# Substitutions in a minibinder against Laceyella 8-oxo-dGTP diphosphatase

A proline, flanked by a histidine and a glutamate in a surface loop, marked the site on the target, 8-oxo-dGTP diphosphatase from Laceyella. The binder was a helical protein of 74 residues.

Target sequence: MLDVECRYTMCFIKKNDEILLLNREKSAWMGRWNGLGGKIEPGETPLESALREVKEEAGLHLEKMDCRGRLIWILEDGKRGGMHLYWAELPADRTCPTPAKTDEGILDWKPITWILHPENKGMSVNVVKCLPFLLADEKQHLFQLHWRGEELIAFDHAELSD

Starting binder: MSEEEEAFEKLFEEFLEAMRKNKGEKQAEIFRKFLSSLTDKEFFYFVAHHTDYITPPELYDIYFEFLEKRIKKR

Computed backbone of the complex, before any changes:
């Protein structure tokens, strides 16, 4: 088991058959849809960070989110990082209008079938690799993505029991 | 890799062999049979690990039919 400090959060918010995504339009990340989230601030728990980011990025005041484990990236030079994964499901009648322009980019509800389309080039690899497992059950998972530059060369997954 | 994942990968290899030996409408029939045989867990495992397999485009309609069914069950 990797001993990696996870300094980020990524949040999957589902309503009906859609996931709330953010397209961050800065620099090399242009055109890629991601989950909500960001860097954990000093003194925050990962859950506190996730709730804060969702409020800041989408205006959603959630009381809780389910922890779904961690995603670890492992770079060619051996450097590692990671993020805590969170999940929330909204009632069908909960209002969160999109598309919306935010300071960080464009917020939008995207159909899961669009997200998981084999030819979709607009998605973060992190989202596409995690989401199927998060849809399959409510367990915590460990995802490990091995990179060589911008190429994903290996993907490992394990359920975290207990 | 778990015993369940090893069993799935064997099933997937058999599926690939059958697809390679066939063309056209027979490939579609084999793909539909394969997807219909999967549990929800196996199906989403397939999506996460093997999504880049799906070619040619006529297989996309079959894939989305099963994806939509499994998403709606949730």
């Amino acid at each position: 088991m990797l001993d990696v400090e996870c300094r980020y959060t990524m949040c999957f918010i589902k309503k009906n058959d859609e996931i709330l995504l953010l397209n961050r339009e800065k620099s090399a990340w242009m055109g890629r849809w991601n989950g909500l989230g960001g860097k954990i601030e000093p003194g925050e728990t990962p859950l506190e960070s996730a709730l804060r980011e969702v409020k800041e990025e989408a205006g959603l005041h959630l009381e809780k989110m389910d922890c779904r484990g961690r995603l670890i990236w492992i770079l060619e030079d051996g450097k590692r990082g990671g993020m805590h994964l969170y999940w929330a499901e909204l009632p069908a009648d909960r209002t969160c209008p999109t598309p919306a322009k935010t300071d960080e980019g464009i917020l939008d509800w995207k159909p899961i079938t669009w997200i998981l389309h084999p030819e979709n080039k607009g998605m973060s690899v992190n989202v596409v690799k995690c989401l199927p497992f998060l849809l399959a059950d409510e367990k915590q998972h460990l995802f490990q993505l091995h990179w060589r530059g911008e190429e994903l060369i290996a993907f490992d997954h394990a359920e975290l029991s207990d | 890799m778990s015993e369940e994942e090893e069993a799935f990968e064997k099933l997937f290899e058999e599926f690939l062999e059958a697809m390679r030996k066939n063309k056209g409408e027979k490939q579609a029939e084999i793909f539909r049979k394969f997807l219909s045989s999967l549990t929800d867990k196996e199906f989403f495992y397939f999506v996460a690990h093997h999504t880049d397999y799906i070619t040619p485009p006529e297989l996309y309609d079959i894939y989305f039919e099963f994806l939509e069914k499994r998403i709606k069950k949730r």

All structures here were models, and every binding outcome was a prediction drawn from them rather than a measurement.

That proline, target P118, lay beside the binder's fourth helix, which also reached target I112, T113 and L116. The binder's third helix crossed the target helix bearing K129, P132 and F133. Each variant was built on and compared with the template, meaning the best design up to that point. Substitutions always refer to the binder.

## E5K + Y63F

Binder E5, in helix 1, only grazed target H157. Y63, in helix 4, rested against target P118 and hydrogen-bonded to the backbone of L116. Computed binding went down, and the template stayed. K5 found no lasting contact, while F63 kept P118 but lacked the hydroxyl for the hydrogen bond. That loss was a plausible cause, though the charge reversal at position 5 may have contributed.

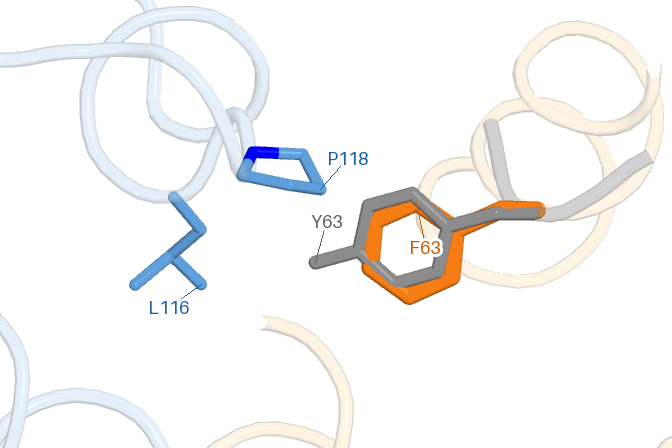
Y63F beside target L116 and P118, with the old side chain gray, the new one orange and target residues blue. Dashes in these pictures mark polar contacts in a single prediction; a bond that most other predictions lack is treated as absent in the text.

## Y63W

Tryptophan alone replaced the tyrosine that linked target L116 and P118. The substitution was computed to be unfavorable and was dropped. The binder could not be placed reliably, so its new contacts were unknown. An indole is bulkier and holds its hydrogen-bond donor elsewhere, which suggested that an aromatic ring alone was not enough.

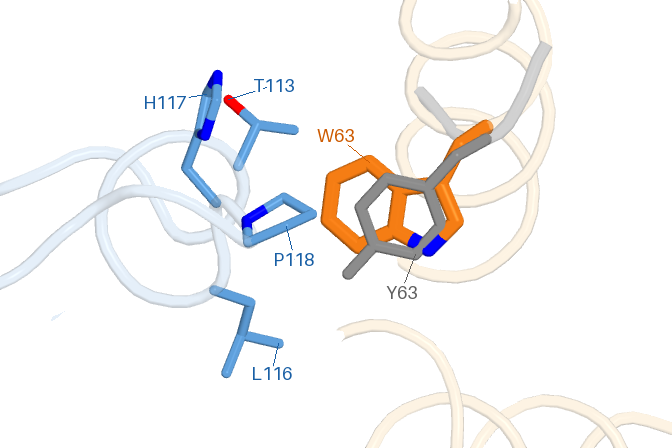
Y63W with target T113, L116, H117 and P118.

## Y63I + R74H

Both old side chains hydrogen-bonded to the target backbone, Y63 at L116 and the C-terminal R74 at L135. Computed binding fell sharply, and neither substitution was kept. The model gave no dependable arrangement. Isoleucine has no side-chain donor and histidine lacks arginine's reach, so both bonds may have been lost.

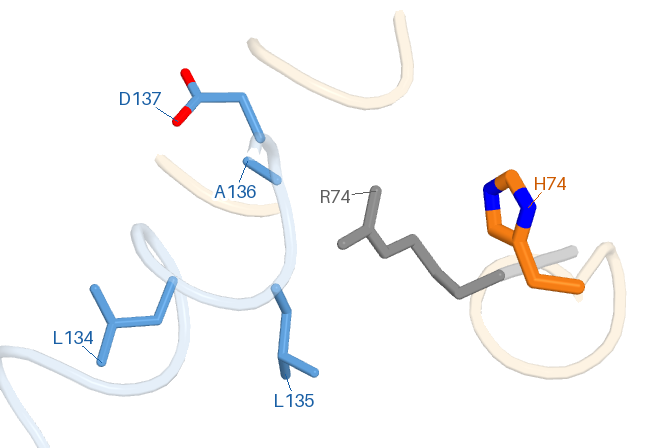
R74H near target L134, L135, A136 and D137, with the variant laid onto the earlier design's pose.

## H49M

Binder H49, in helix 3, leaned against F155 on a target strand. Computed binding went up, and this variant became the template. M49 touched the same phenylalanine. A flexible, nonpolar side chain probably suited that ring better than a polar imidazole did.

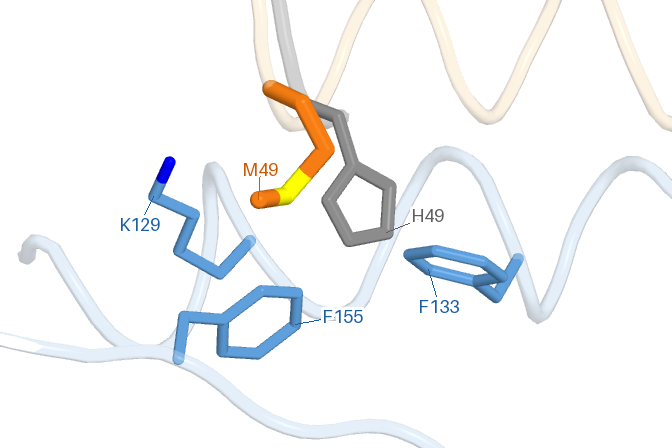
H49M with target K129, F133 and F155.

## F44Y + F64V

F44, in helix 3, covered target P132, L135 and A136, while F64, in helix 4, met target T113 and H117. The pair was computed to be unfavorable and was set aside. The binder adopted a different pose, with Y44 against target P99, K101 and I106 and hydrogen-bonded to the P99 backbone. V64 merely brushed target M30. Altering both contact patches may have weakened the preference for the original site.

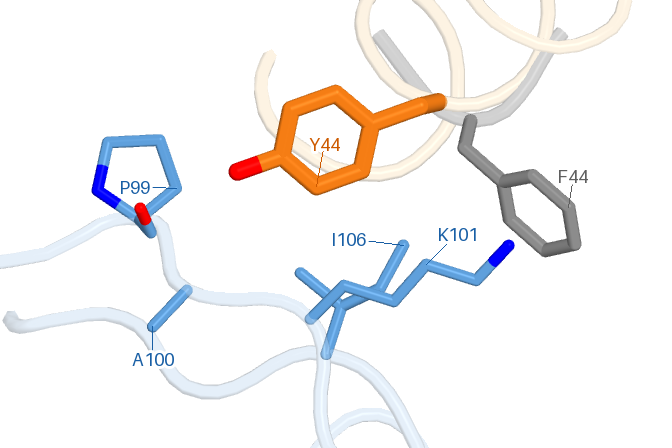
F44Y near target P99, A100, K101 and I106, with the old binder laid onto the new pose.

## T51W + I71W

Binder T51, in helix 3, touched target P118, and I71, in helix 4, lay against target D17 and I112. A large drop in computed binding followed, leaving the template unchanged. No trustworthy complex emerged. Either tryptophan could have crowded a space previously filled by a much smaller residue.

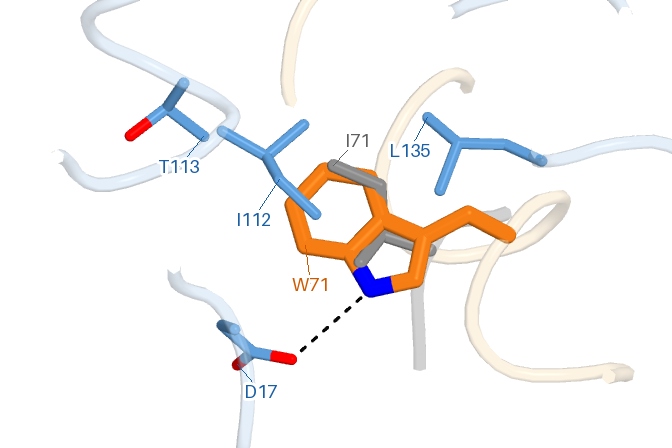
I71W with target D17, I112, T113 and L135.

## F44Y + E68Q

F44 sat over target P132, L135 and A136, and E68, in helix 4, skimmed target T113. This combination was computed to be strongly unfavorable and was discarded. Y44 and Q68 nevertheless kept the same partners, and binder R74 gained a salt bridge to target E89. The contacts did not explain the loss. A hydroxyl on a nonpolar patch might have been costly, but F44Y was never tested alone.

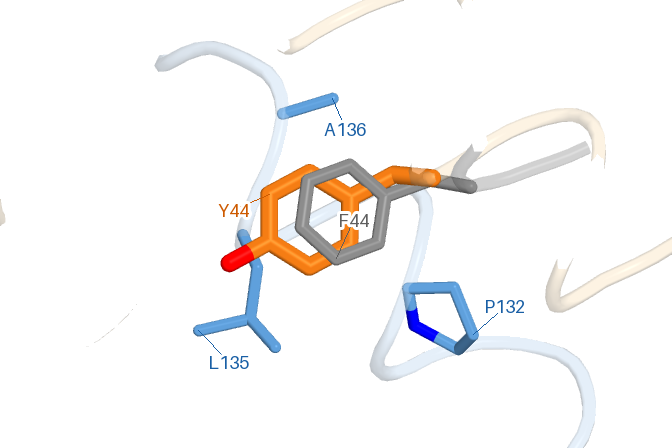
F44Y with target P132, L135 and A136.

## F64W + L67P

These helix 4 residues both touched target T113, with F64 also reaching H117 and L67 reaching L116. Computed binding went down steeply, and the template was retained. The binder's position was uncertain. Proline lacks the backbone NH that a helix needs, so it may have distorted this contact surface.

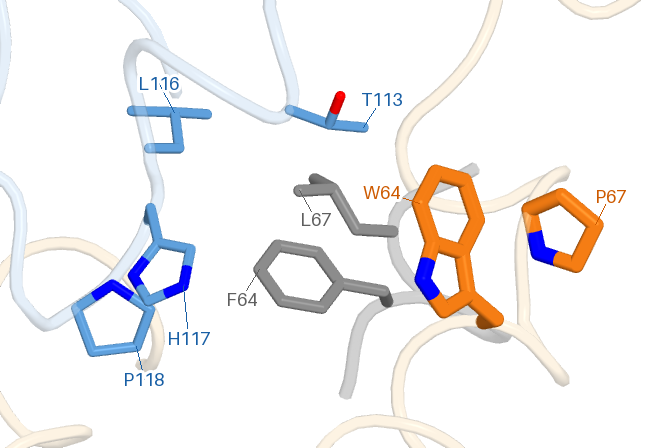
F64W + L67P near target T113, L116, H117 and P118, with the variant laid onto the earlier design's pose.

## F64W

Here only the phenylalanine facing target T113 and H117 was enlarged. The change was computed to be unfavorable and was not adopted. W64 kept both partners, while binder R74 shifted its packing from target L135 to A136. Extra bulk may have nudged the helix. The loss was smaller than with L67P present, implying that the proline had added a cost of its own.

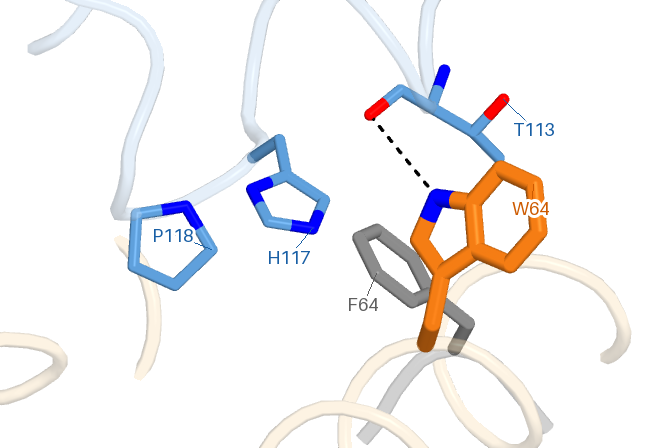
F64W with target T113, H117 and P118.

## K41R + F44L

K41, in helix 3, formed a salt bridge with target E159, one turn from where F44 covered target P132, L135 and A136. Computed binding dropped heavily, and the variant was abandoned. Its placement was too uncertain to assign contacts. Arginine preserved the charge and leucine the nonpolar character, so shape may have mattered at either position.

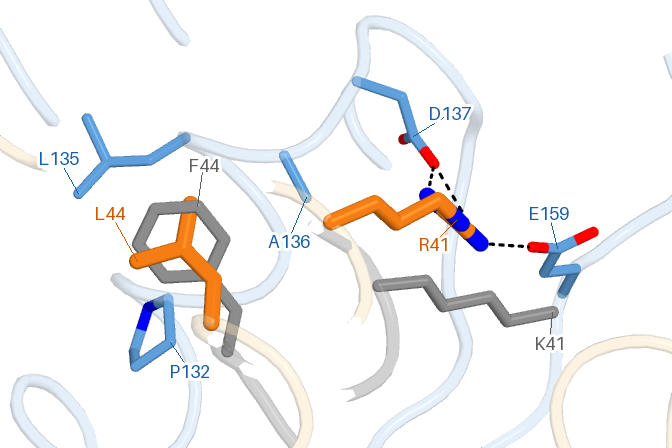
K41R + F44L with target P132, L135, A136, D137 and E159.

## I71T + R74V

I71 contacted target D17 and I112, and R74 lay against target L135 while hydrogen-bonding to its backbone. Together the substitutions were computed to be unfavorable, so the template stood. T71 retained only I112, and V74 had no persistent partner. Binder F64 picked up target P118, but this apparently did not offset the lost grip near the C-terminus.

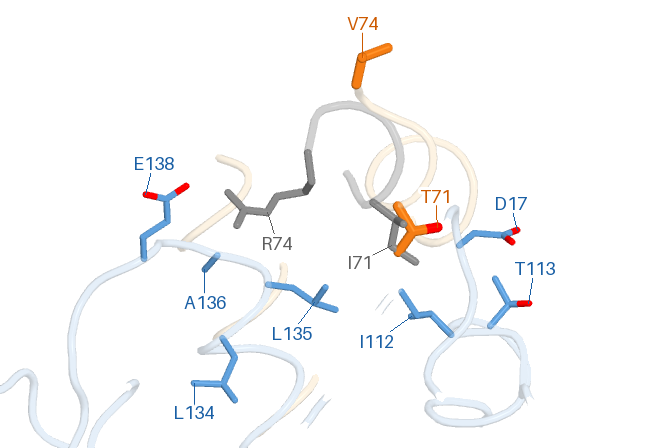
I71T + R74V with target D17, I112, T113, L135 and A136.

## F64L + L67Y

F64 bordered target T113 and H117, and L67 nestled against target T113 and L116. Computed binding went far down, and the pair was rejected. The model did not settle on a credible complex. A tyrosine may have been too large for the space at position 67, although this variant could not separate the two substitutions.

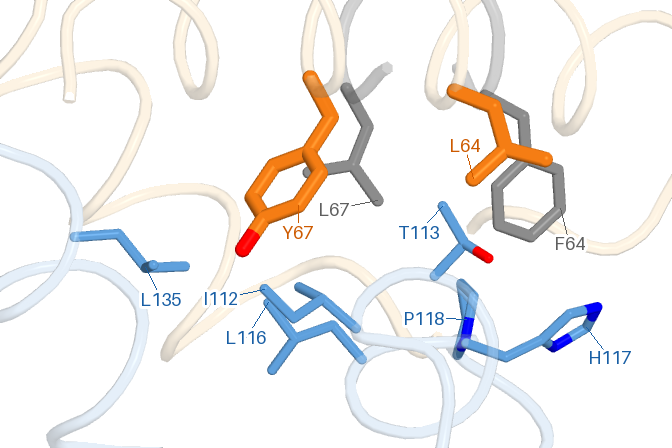
F64L + L67Y with target T113, L116, H117 and P118.

## F8V + F64L

F8, in helix 1, made no regular contact with the target, whereas F64 touched target T113 and H117. The pair was computed to be favorable and became the new template. V8 also stayed off the interface, and L64 kept H117 but left T113. The contacts offered no clear reason for the gain, which could have come from a better fit at 64 or an indirect effect of V8. Leucine was evidently acceptable at 64, casting more suspicion on L67Y in the preceding variant.

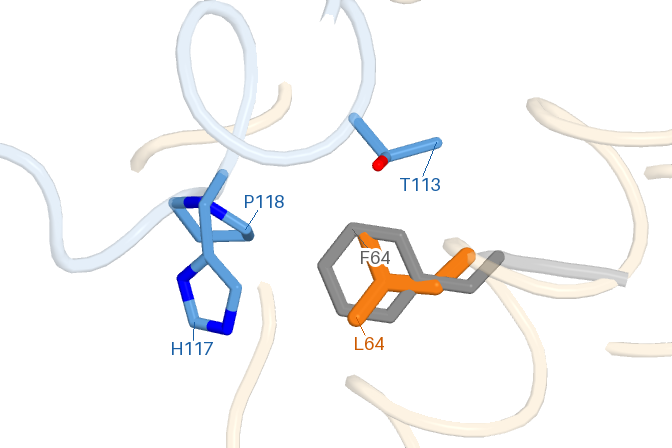
F64L with target T113, H117 and P118.

## A48Y + Y63S

A48, in helix 3, sat close to target P132 and F133, with a backbone hydrogen bond to K129. Y63 still spanned target L116 and P118. The result was computed to be highly unfavorable, and neither substitution was carried forward. No reliable binding geometry was found. Tyrosine probably overfilled alanine's space, and serine was likely too short to replace Y63.

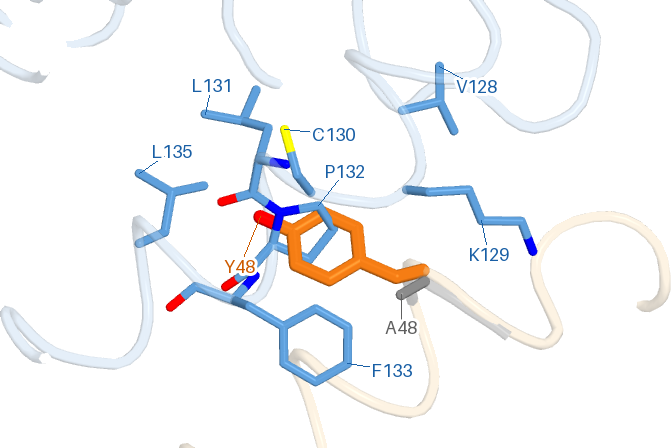
A48Y near target K129, P132 and F133, with the variant laid onto the earlier design's pose.

## S36A

S36, in helix 2, had no consistent target partner. Computed binding was essentially unchanged, and the template kept its serine. A36 was equally detached, as fitted a small change away from the interface.

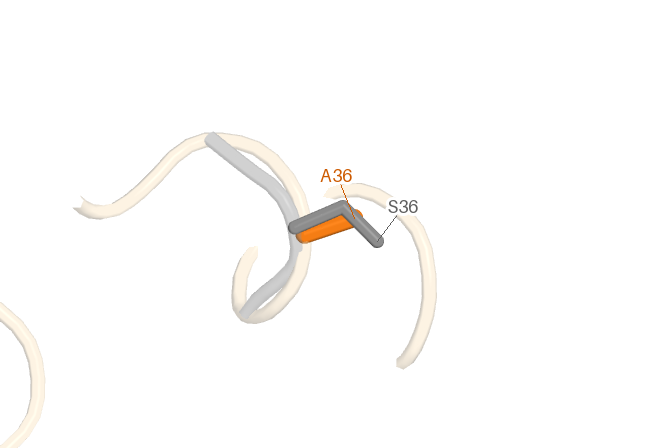
S36A, with no target residue near enough to be drawn.

## T51A + Y60I

T51 lightly touched target P118. Y60, in helix 4, lay along target H117, P118 and E119 and hydrogen-bonded to E119. Computed binding rose, and both substitutions entered the template. A51 still grazed P118, and I60 kept all three neighbors without the hydrogen bond. Smaller nonpolar side chains may have let the loop sit more comfortably, though neither could be credited alone.

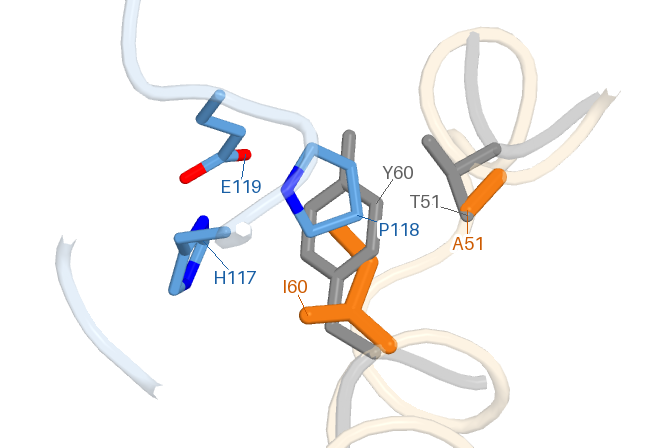
T51A + Y60I with target H117, P118 and E119.

## The resulting design

The best design carried F8V + H49M + T51A + Y60I + F64L. Its computed binding was far above that of the starting binder, and its interface was modeled with confidence.

Final binder: MSEEEEAVEKLFEEFLEAMRKNKGEKQAEIFRKFLSSLTDKEFFYFVAMHADYITPPELIDIYLEFLEKRIKKR

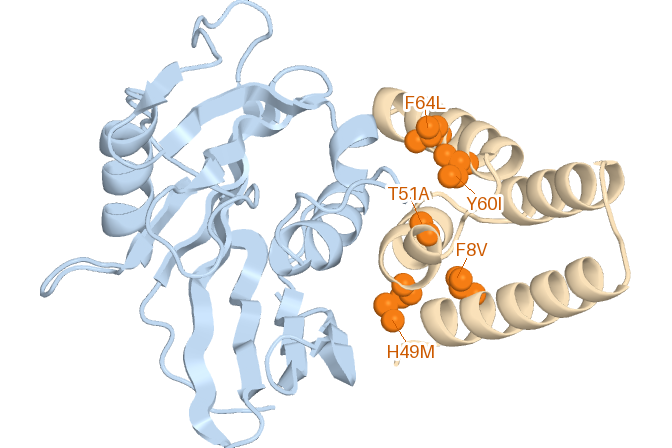
The whole final complex, with the target pale blue, the binder pale orange and side chains that differ from the start as orange spheres.

## What the predictions favored

On binder helix 3, the predictions favored phenylalanine at 44 over target P132, L135 and A136, a small alanine at 48 against P132 and F133, and methionine at 49 beside F155. Binder Y45 and V47, never varied, extended this nonpolar surface, and K41 paired with target E159.

Around target H117 and P118, the favored combination was compact and nonpolar, with alanine at binder position 51, isoleucine at 60 and leucine at 64. Binder L67 and I71 continued that face across target I112, T113 and L116. Binder Y63 and R74 supplied long hydrogen-bond donors to the target backbone, and every variant replacing either lowered computed binding. The hydrogen bond from position 60 to target E119 appeared dispensable.

The predictions argued against tryptophan at 63 or 64 and proline within helix 4. They also disfavored variants with large aromatics at 48, 51, 67 or 71, or with replacements for F44, although that evidence came only from paired substitutions.